How can a nanobody grip a surface where oily and aromatic side chains sit among charged groups and exposed backbone? This site on profilin, an actin-binding protein, here from Heteroconchia, combines helices with a loop near the N-terminus. A binder has to cover nonpolar surface without leaving buried polar groups short of partners.

Target sequence: MGTLEQMPSSWNEYIGTVLSDSGHVSRSAIYGISDSRKWASSAGFDVTSDEVRSLVVGFTDPSRLWKDGVHLGGRKYTCTRSESSLIVGRESADGNGCVIFRCCKCLVIGTHEGEAHPGGCYSVVTKLGEYLKEHGI

Starting nanobody: EVQLVESGGGLVQPGGSLTLSCAASGSTLGISDMAWYRQAPGKKRELVAGIGYLDRTKYMDSVKGRFTISRDNAKNSVYLQMNSLRAEDTAVYYCAAPKLRPGEITRYWGQGTLVTVSS

A model of the two together, with the target as the first chain:
């Protein structure tokens, strides 16, 4: 019995164990800031390079986020918070939303569905983001 | 920088128990994926048990129900309680923690602690 069911990459472990398994995050991803490349994502969650670049710009100049919203995988959220390391978006009537945390070299992205999850999604995404940022990532 | 020091290995009879400990240096072990791996002679190193955010755990099939991974964040320590030990559990056991890199994560490893299960 050699290596059983090869474990996913370590970034996929963070998607699975920290974000998805928390029970508060429906879709998640980690993208590099400098090149907008995917490091990991939950199944079927594809944030485009243009969307990632817009987020990166939005951390420095949020005017477009306030005006045009936060776009993830073609889905639009109203920007409700924008800070140097944090963008929060909400979809008005459904309780759906997103949280994006900017680390040193990557963005941690999480979405939630339903009104019961915004605090949990915020908490787990920001905890992981602070951890990565503390480690220079 | 993370440093990992394992302890608790030794010689034990089949059916016996051991508790392995891993003392870690680091700032936020409560969110890190920590794991125990083992390597028997002539075999590849394999994941035995992992513990992640909110103490969610994962186990290899052959140790489920016999081994328990746990964490004490106040002591910066991770434990592996091993019960109902069998000869096939004989291995060097390693504690692992994430070594974070852009686009890739590898592992910090301890030096290992030997567990021998023999009559």
């Amino acid at each position: 019995m050699g290596t059983l069911e090869q474990m996913p990459s370590s970034w996929n472990e963070y998607i699975g164990t920290v974000l998805s398994d928390s029970g508060h995050v429906s879709r998640s991803a980690i993208y590099g800031i400098s090149d907008s490349r995917k490091w990991a994502s939950s199944a079927g969650f594809d944030v485009t390079s243009d969307e990632v670049r817009s987020l990166v710009v939005g951390f420095t100049d949020p005017s477009r986020l306030w005006k045009d919203g936060v776009h993830l995988g073609g889905r639009k959220y109203t920007c409700t918070r924008s800070e140097s390391s944090l963008i929060v978006g909400r979809e008005s009537a459904d309780g759906n939303g997103c949280v994006i945390f900017r680390c040193c070299k990557c963005l941690v992205i999480g979405t939630h569905e339903g009104e019961a999850h915004p605090g949990g999604c915020y908490s787990v995404v920001t905890k992981l983001g602070e951890y990565l940022k503390e480690h220079g990532i | 920088e993370v440093q990992l020091v394992e302890s608790g290995g030794g010689l034990v009879q089949p059916g016996g128990s051991l508790t392995l400990s891993c003392a870690a240096s680091g700032s936020t072990l409560g969110i890190s994926d920590m794991a125990w791996y083992r390597q028997a002679p002539g075999k590849k190193r394999e994941l035995v048990a992992g513990i992640g955010y909110l103490d969610r755990t994962k186990y290899m099939d052959s140790v489920k129900g016999r081994f328990t991974i746990s964490r004490d964040n106040a002591k910066n320590s991770v434990y592996l309680q091993m019960n109902s030990l069998r000869a096939e559990d004989t291995a060097v056991y390693y504690c692992a923690a994430p070594k974070l890199r852009p686009g890739e994560i590898t592992r910090y490893w301890g030096q290992g602690t030997l567990v021998t299960v023999s009559s």

All structures and binding effects here are inferred by computation, not observed. Numbering is sequential along each chain, without an antibody scheme. Swaps are made in the parent sequence, the best nanobody so far, which changes only when a mutant improves on it.

## G103P

What does proline do in place of this CDR3 glycine?

Prediction: Predicted binding is reduced. Binder G103 only grazes target W11 and W39, yet the mutant has no reliable pose. Proline may restrict a backbone shape that the loop needs.

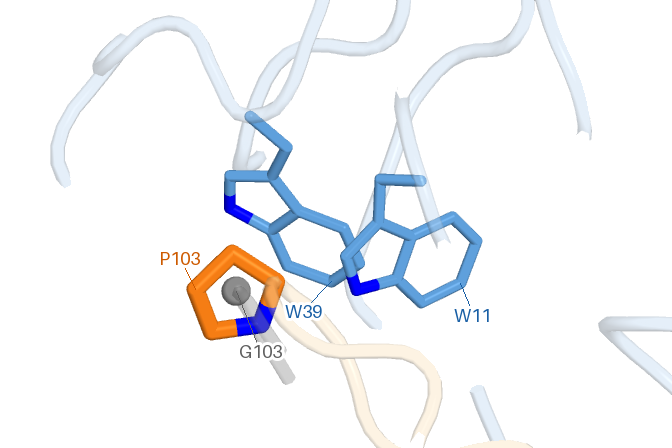
G103P overlaid on the parent's pose near target W11 and W39, with the old residue gray, the new one orange and the target's residues blue. The close-ups each come from a single predicted structure, whose polar contacts are dashed; a bond that most other predictions lack is treated as absent in the text.

## I105W

How does tryptophan fare at this CDR3 position?

Prediction: The swap is predicted to be damaging. Binder I105 rests against target S10, W11 and Y14, and its backbone hydrogen-bonds to S10. The mutant cannot be placed with confidence, perhaps because the broad indole fits this spot poorly.

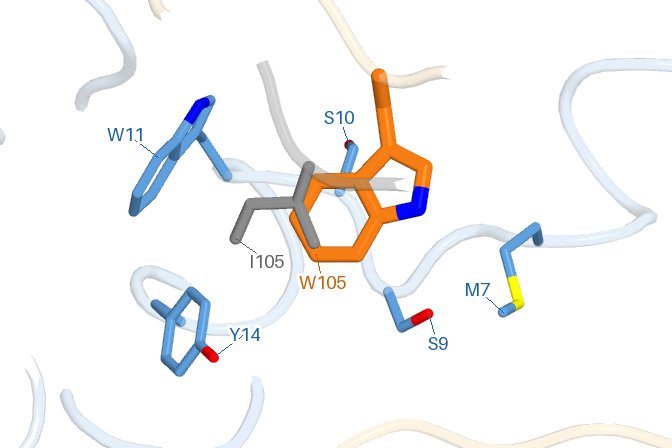
I105W with target M7, S9, S10, W11 and Y14.

## I105L

What about leucine, an isomer of isoleucine?

Prediction: Predicted affinity decreases. The pose is again uncertain, although size and hydrophobicity are conserved. Isoleucine's branch next to the backbone may matter for the fit against target W11 and Y14.

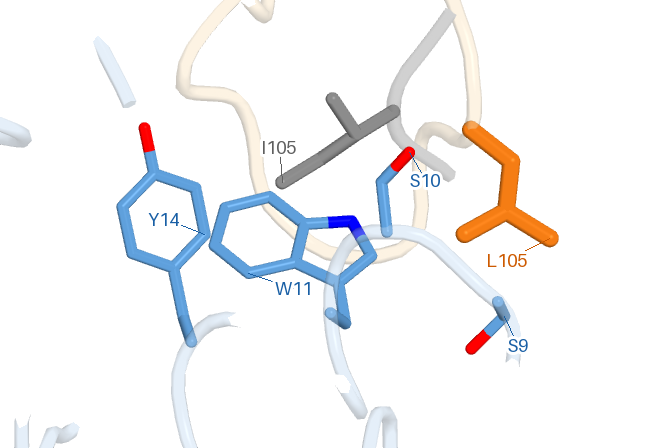
I105L overlaid on the parent's pose, with target S9, S10, W11 and Y14.

## L100I

What does the reverse exchange do elsewhere in CDR3?

Prediction: It is predicted to be deleterious. Binder L100 nestles against target Y131, L132, H135 and I137, whereas the mutant finds no dependable pose. Isoleucine may reach less well into this largely nonpolar patch.

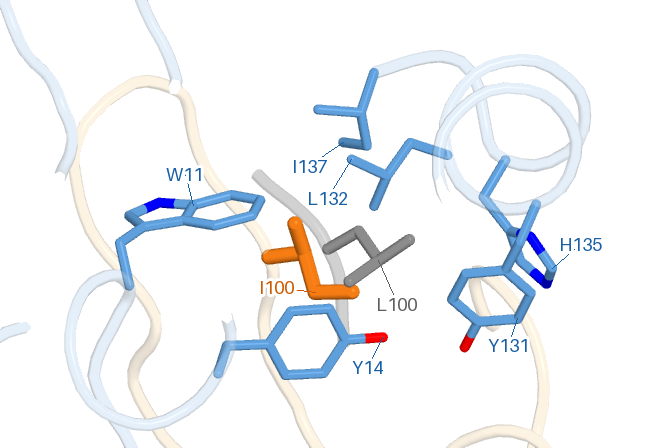
L100I among target W11, Y14, Y131, L132, H135 and I137.

## S32M

What happens when a CDR1 serine becomes methionine?

Prediction: Predicted binding is essentially unchanged, and the parent sequence stays. A hydrogen bond to target Y131 gives way to packing against it. The pose shifts, gaining contact with target M7 and losing it with S22, so the effects may cancel.

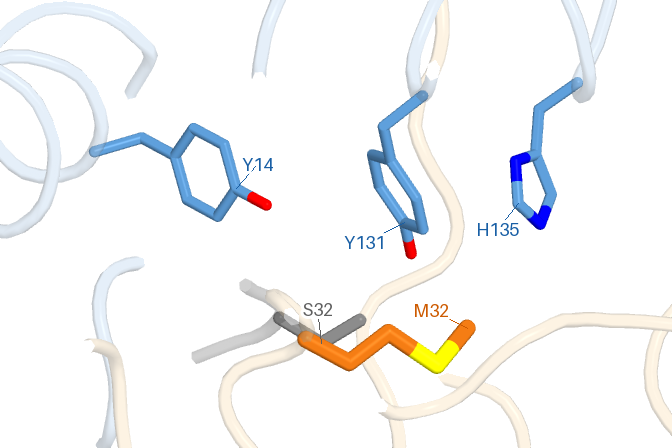
S32M with target Y14, Y131 and H135.

## R107H

How does histidine compare with arginine near the end of CDR3?

Prediction: Predicted affinity increases, and R107H is carried forward. Arginine's salt bridge to target E13 disappears. In a shifted pose, histidine lies against target M7 and S9 and hydrogen-bonds to the backbone of P8, while binder I105 also reaches target S9. A compact polar ring seems to suit this loop better than a long charged chain.

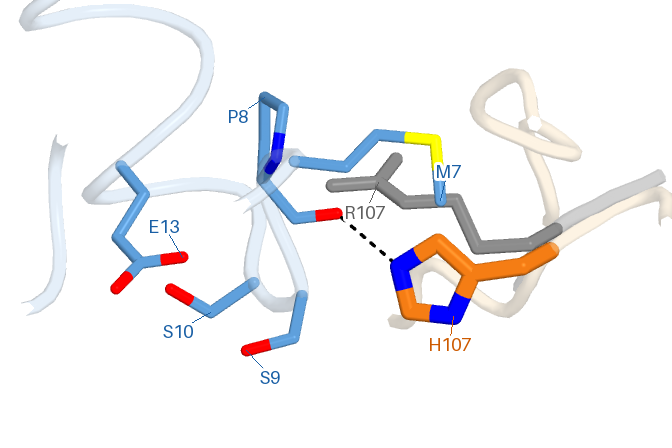
R107H with target M7, P8, S9 and E13.

## L100F+R101G

What follows from placing phenylalanine and glycine side by side in CDR3?

Prediction: The pair is predicted to be advantageous and joins the parent sequence. In the shifted pose, binder L100 touches target W11, Y14 and Y131. Phenylalanine keeps these and adds L132, H135 and I137. Binder position 101 bonds to target W11 through its backbone, which glycine preserves. Fuller packing plausibly explains the gain, but neither swap is tested alone.

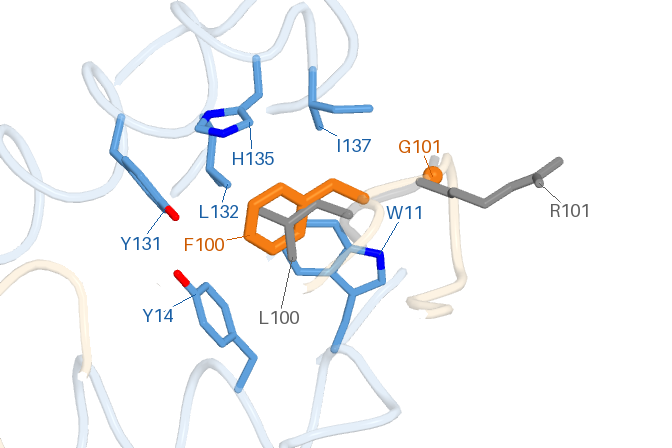
L100F+R101G with target W11, Y14, Y131, L132, H135 and I137.

## T28Q+F100S

What if that phenylalanine becomes serine, alongside a glutamine in CDR1?

Prediction: Predicted binding is greatly reduced. No trustworthy pose emerges. Binder T28 only brushes target H135, while F100 spans the aromatic patch. Replacing the ring with a small polar group is the likelier cause, though the swaps are not separated.

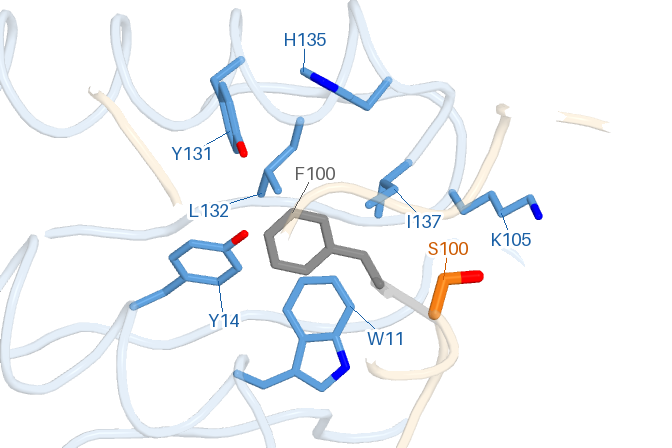
F100S with target W11, Y14, Y131 and I137.

## P102L+G103M

How does the CDR3 tip respond to larger nonpolar residues?

Prediction: The combination is predicted to be severely damaging. Leucine keeps proline's contact with target W39, and methionine hardly reaches W11. Binder I105 gains a backbone hydrogen bond to target S9, but binder E104 loses its own to target W11, suggesting a distorted turn.

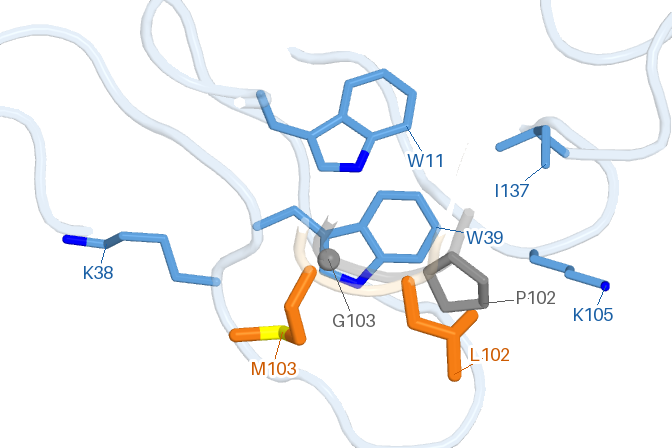
P102L+G103M near target W11 and W39.

## Y53I+I105V

What do smaller, branched residues do in CDR2 and CDR3?

Prediction: They are predicted to be tolerated, with no gain, and are not kept. Isoleucine retains tyrosine's contacts with target V18, K127, L128 and Y131. Valine holds target S10 and W11 but releases S9 and Y14, and binder L54 picks up target V124. Valine shares isoleucine's beta branch, which may explain its tolerance at 105.

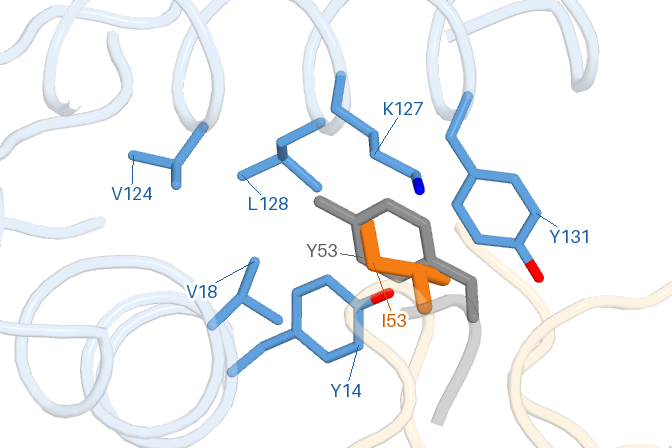
Y53I with target V18, K127, L128 and Y131.

## G103F

What does phenylalanine bring to the CDR3 tip?

Prediction: Predicted affinity decreases sharply. The ring settles against target W39, which glycine only skims. However, the hydrogen bonds from binder E104 to target W11 and binder R56 to target T17 vanish. The packing probably fails to repay that disturbance.

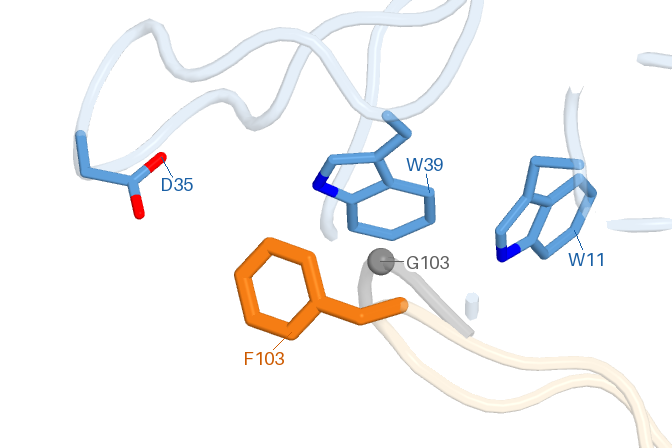
G103F with target W11, D35 and W39.

## D33G+L54G

What is the effect of glycines in CDR1 and CDR2?

Prediction: The mutant is predicted to be strongly deleterious. Binder D33 both packs against and hydrogen-bonds to target Y14 and Y131, and binder L54 leans on target K127. The glycines lose all of this, and a new bond from binder S32 to target Y131 apparently cannot compensate. Each swap's share is unknown.

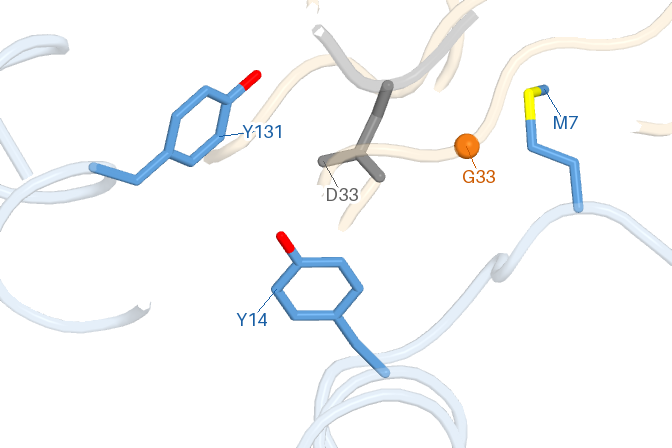
D33G with target M7, Y14 and Y131.

## P102L+E104D

How does leucine at 102 fare with a shorter acid at 104?

Prediction: Predicted binding is reduced. Leucine keeps target W39 and adds K105, and aspartate retains the backbone bond to target W11. Binder R56 loses its bond to target T17, but the local contacts do not explain the decline.

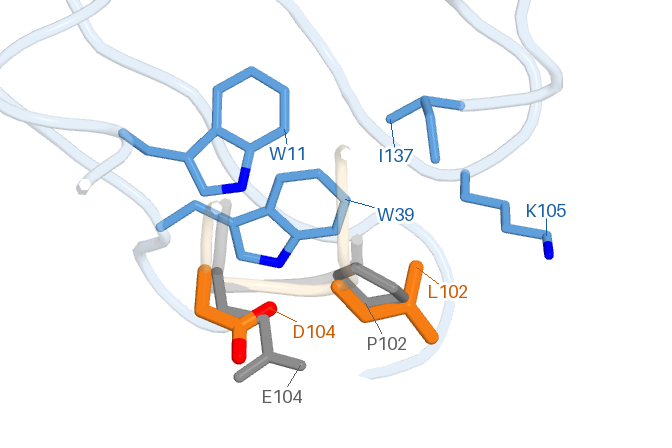
P102L+E104D with target W11, W39 and K105.

## S32A

What happens without this CDR1 hydroxyl?

Prediction: Predicted affinity decreases steeply. Serine scarcely meets target Y131, whereas alanine makes a backbone hydrogen bond to it and packs against both Y131 and H135. Binder F100 loses target L132, which may contribute, but the size of the drop is unexplained.

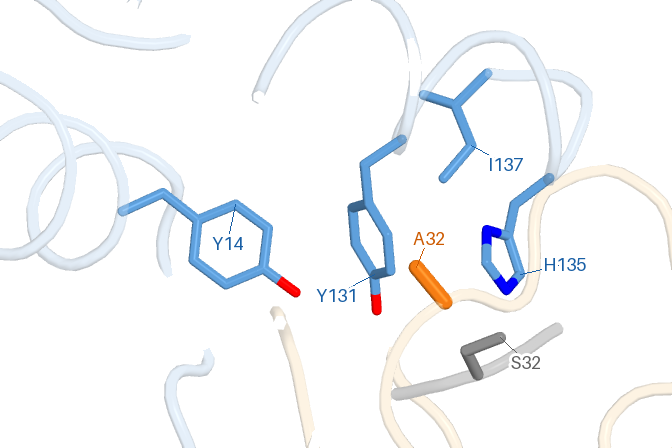
S32A, with the parent overlaid on the new pose, near target Y131 and H135.

## R56N

How does asparagine compare with arginine in CDR2?

Prediction: Predicted binding is greatly improved, and R56N enters the parent sequence. Arginine hydrogen-bonds to the backbone of target T17, while asparagine has no lasting target partner. Elsewhere, binder I31 gains a backbone bond to target H135, and binder A35 leaves target M7. Removing the long cation may let CDR1 seat better, though the contacts give only a partial explanation.

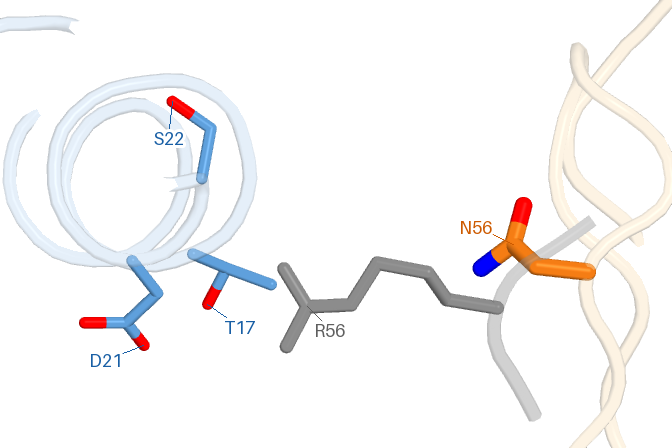
R56N with target T17, D21 and S22.

## G103Y

What does tyrosine do at the CDR3 tip?

Prediction: It is predicted to be neutral, so glycine stays. Where glycine makes only glancing contact, tyrosine hydrogen-bonds to target D35 and lies against R37 and W39. Binder P102 loses target I137, but the bond from binder E104 to target W11 survives. The hydroxyl may explain the contrast with phenylalanine, although the parent sequence also differs.

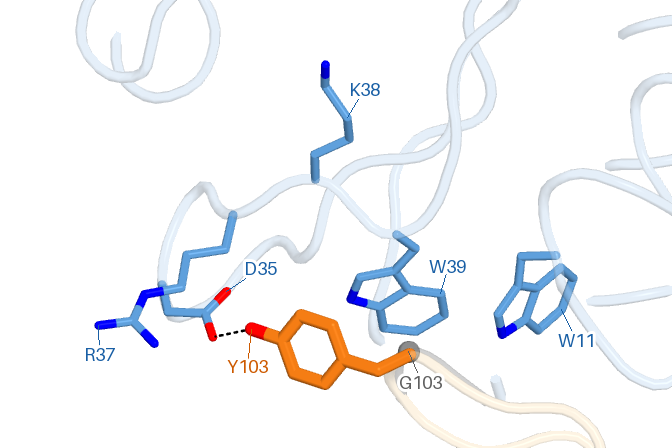
G103Y with target W11, D35, R37 and W39.

## L54Y

What if a CDR2 leucine becomes aromatic?

Prediction: The swap is predicted to be highly damaging. Tyrosine trades leucine's contact with target K127 for packing against V18 and a hydrogen bond to its backbone. CDR1 gains some contacts but loses the bonds from binder I31 to target H135 and binder D33 to target Y131, which are probably worth more.

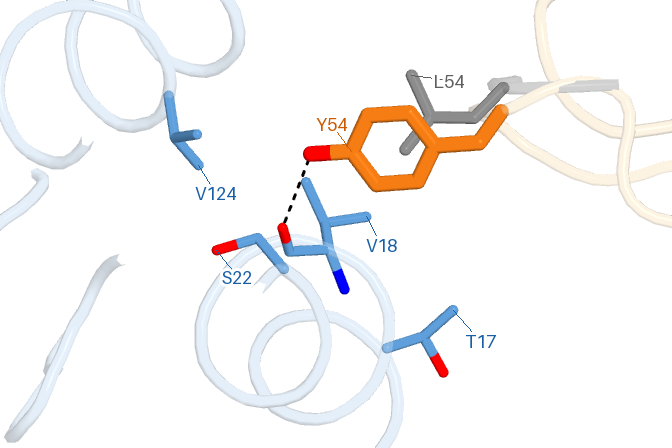
L54Y, with the parent overlaid on the new pose, near target V18 and V124.

## S32R

What does a positive charge do in CDR1?

Prediction: Predicted affinity decreases. Unlike the lightly engaged serine, arginine forms a salt bridge with target E134, and adds packing and a backbone bond to Y131. Meanwhile, binder I31, L54 and P102 lose their links to target H135, K127 and I137, respectively, which may outweigh the gains.

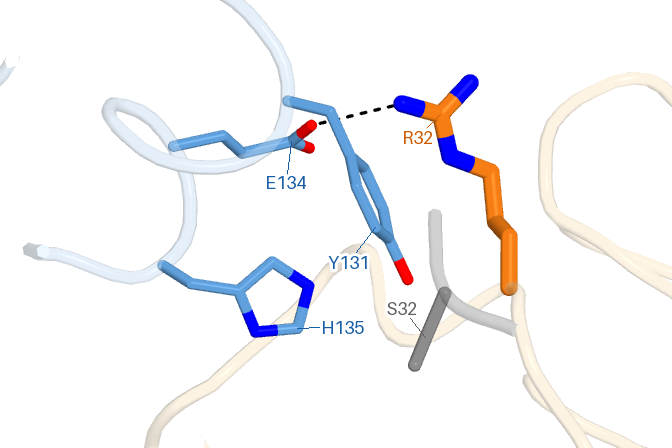
S32R with target Y131, E134 and H135.

## Which design comes out best?

The best design carries R56N+L100F+R101G+H107 in place of the original residues, the histidine coming from R107H. Its predicted binding is greatly improved over the start, and its interface is modelled with confidence.

Final nanobody: EVQLVESGGGLVQPGGSLTLSCAASGSTLGISDMAWYRQAPGKKRELVAGIGYLDNTKYMDSVKGRFTISRDNAKNSVYLQMNSLRAEDTAVYYCAAPKFGPGEITHYWGQGTLVTVSS

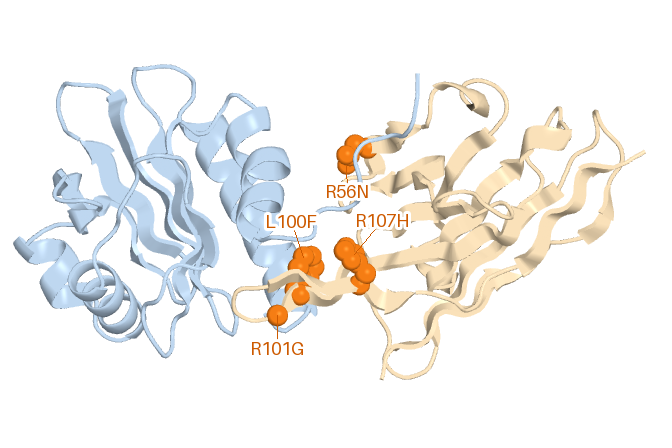
The final complex, with profilin pale blue, the nanobody pale orange and the side chains that differ from the start as orange spheres.

## What does this target want from a binder?

The predictions favor a CDR3 that covers the aromatic patch and follows the N-terminal loop. This means a large hydrophobic ring at binder 100, facing target W11, Y14, Y131, L132, H135 and I137. It also means a beta-branched residue at binder 105, and histidine at 107 against target M7 to S9. Between them, binder G101 and E104 offer their backbones to target W11, with proline at binder 102 and glycine or tyrosine at 103.

Around this core, the models favor binder D33 hydrogen-bonded to target Y14 and Y131, nonpolar bulk at binder 53, leucine at 54, serine at 32, and short, neutral asparagine over arginine at 56. Binder framework residues Y37, E46, L47 and M60 hold target T3, L4 and M7.

The predictions argue against a small polar residue at binder 100, leucine or tryptophan at 105, proline at 103, and stripping the side chains from 33 and 54 together. They also disfavor swaps that gain a local contact while breaking the hydrogen bonds to target W11, Y131 or H135.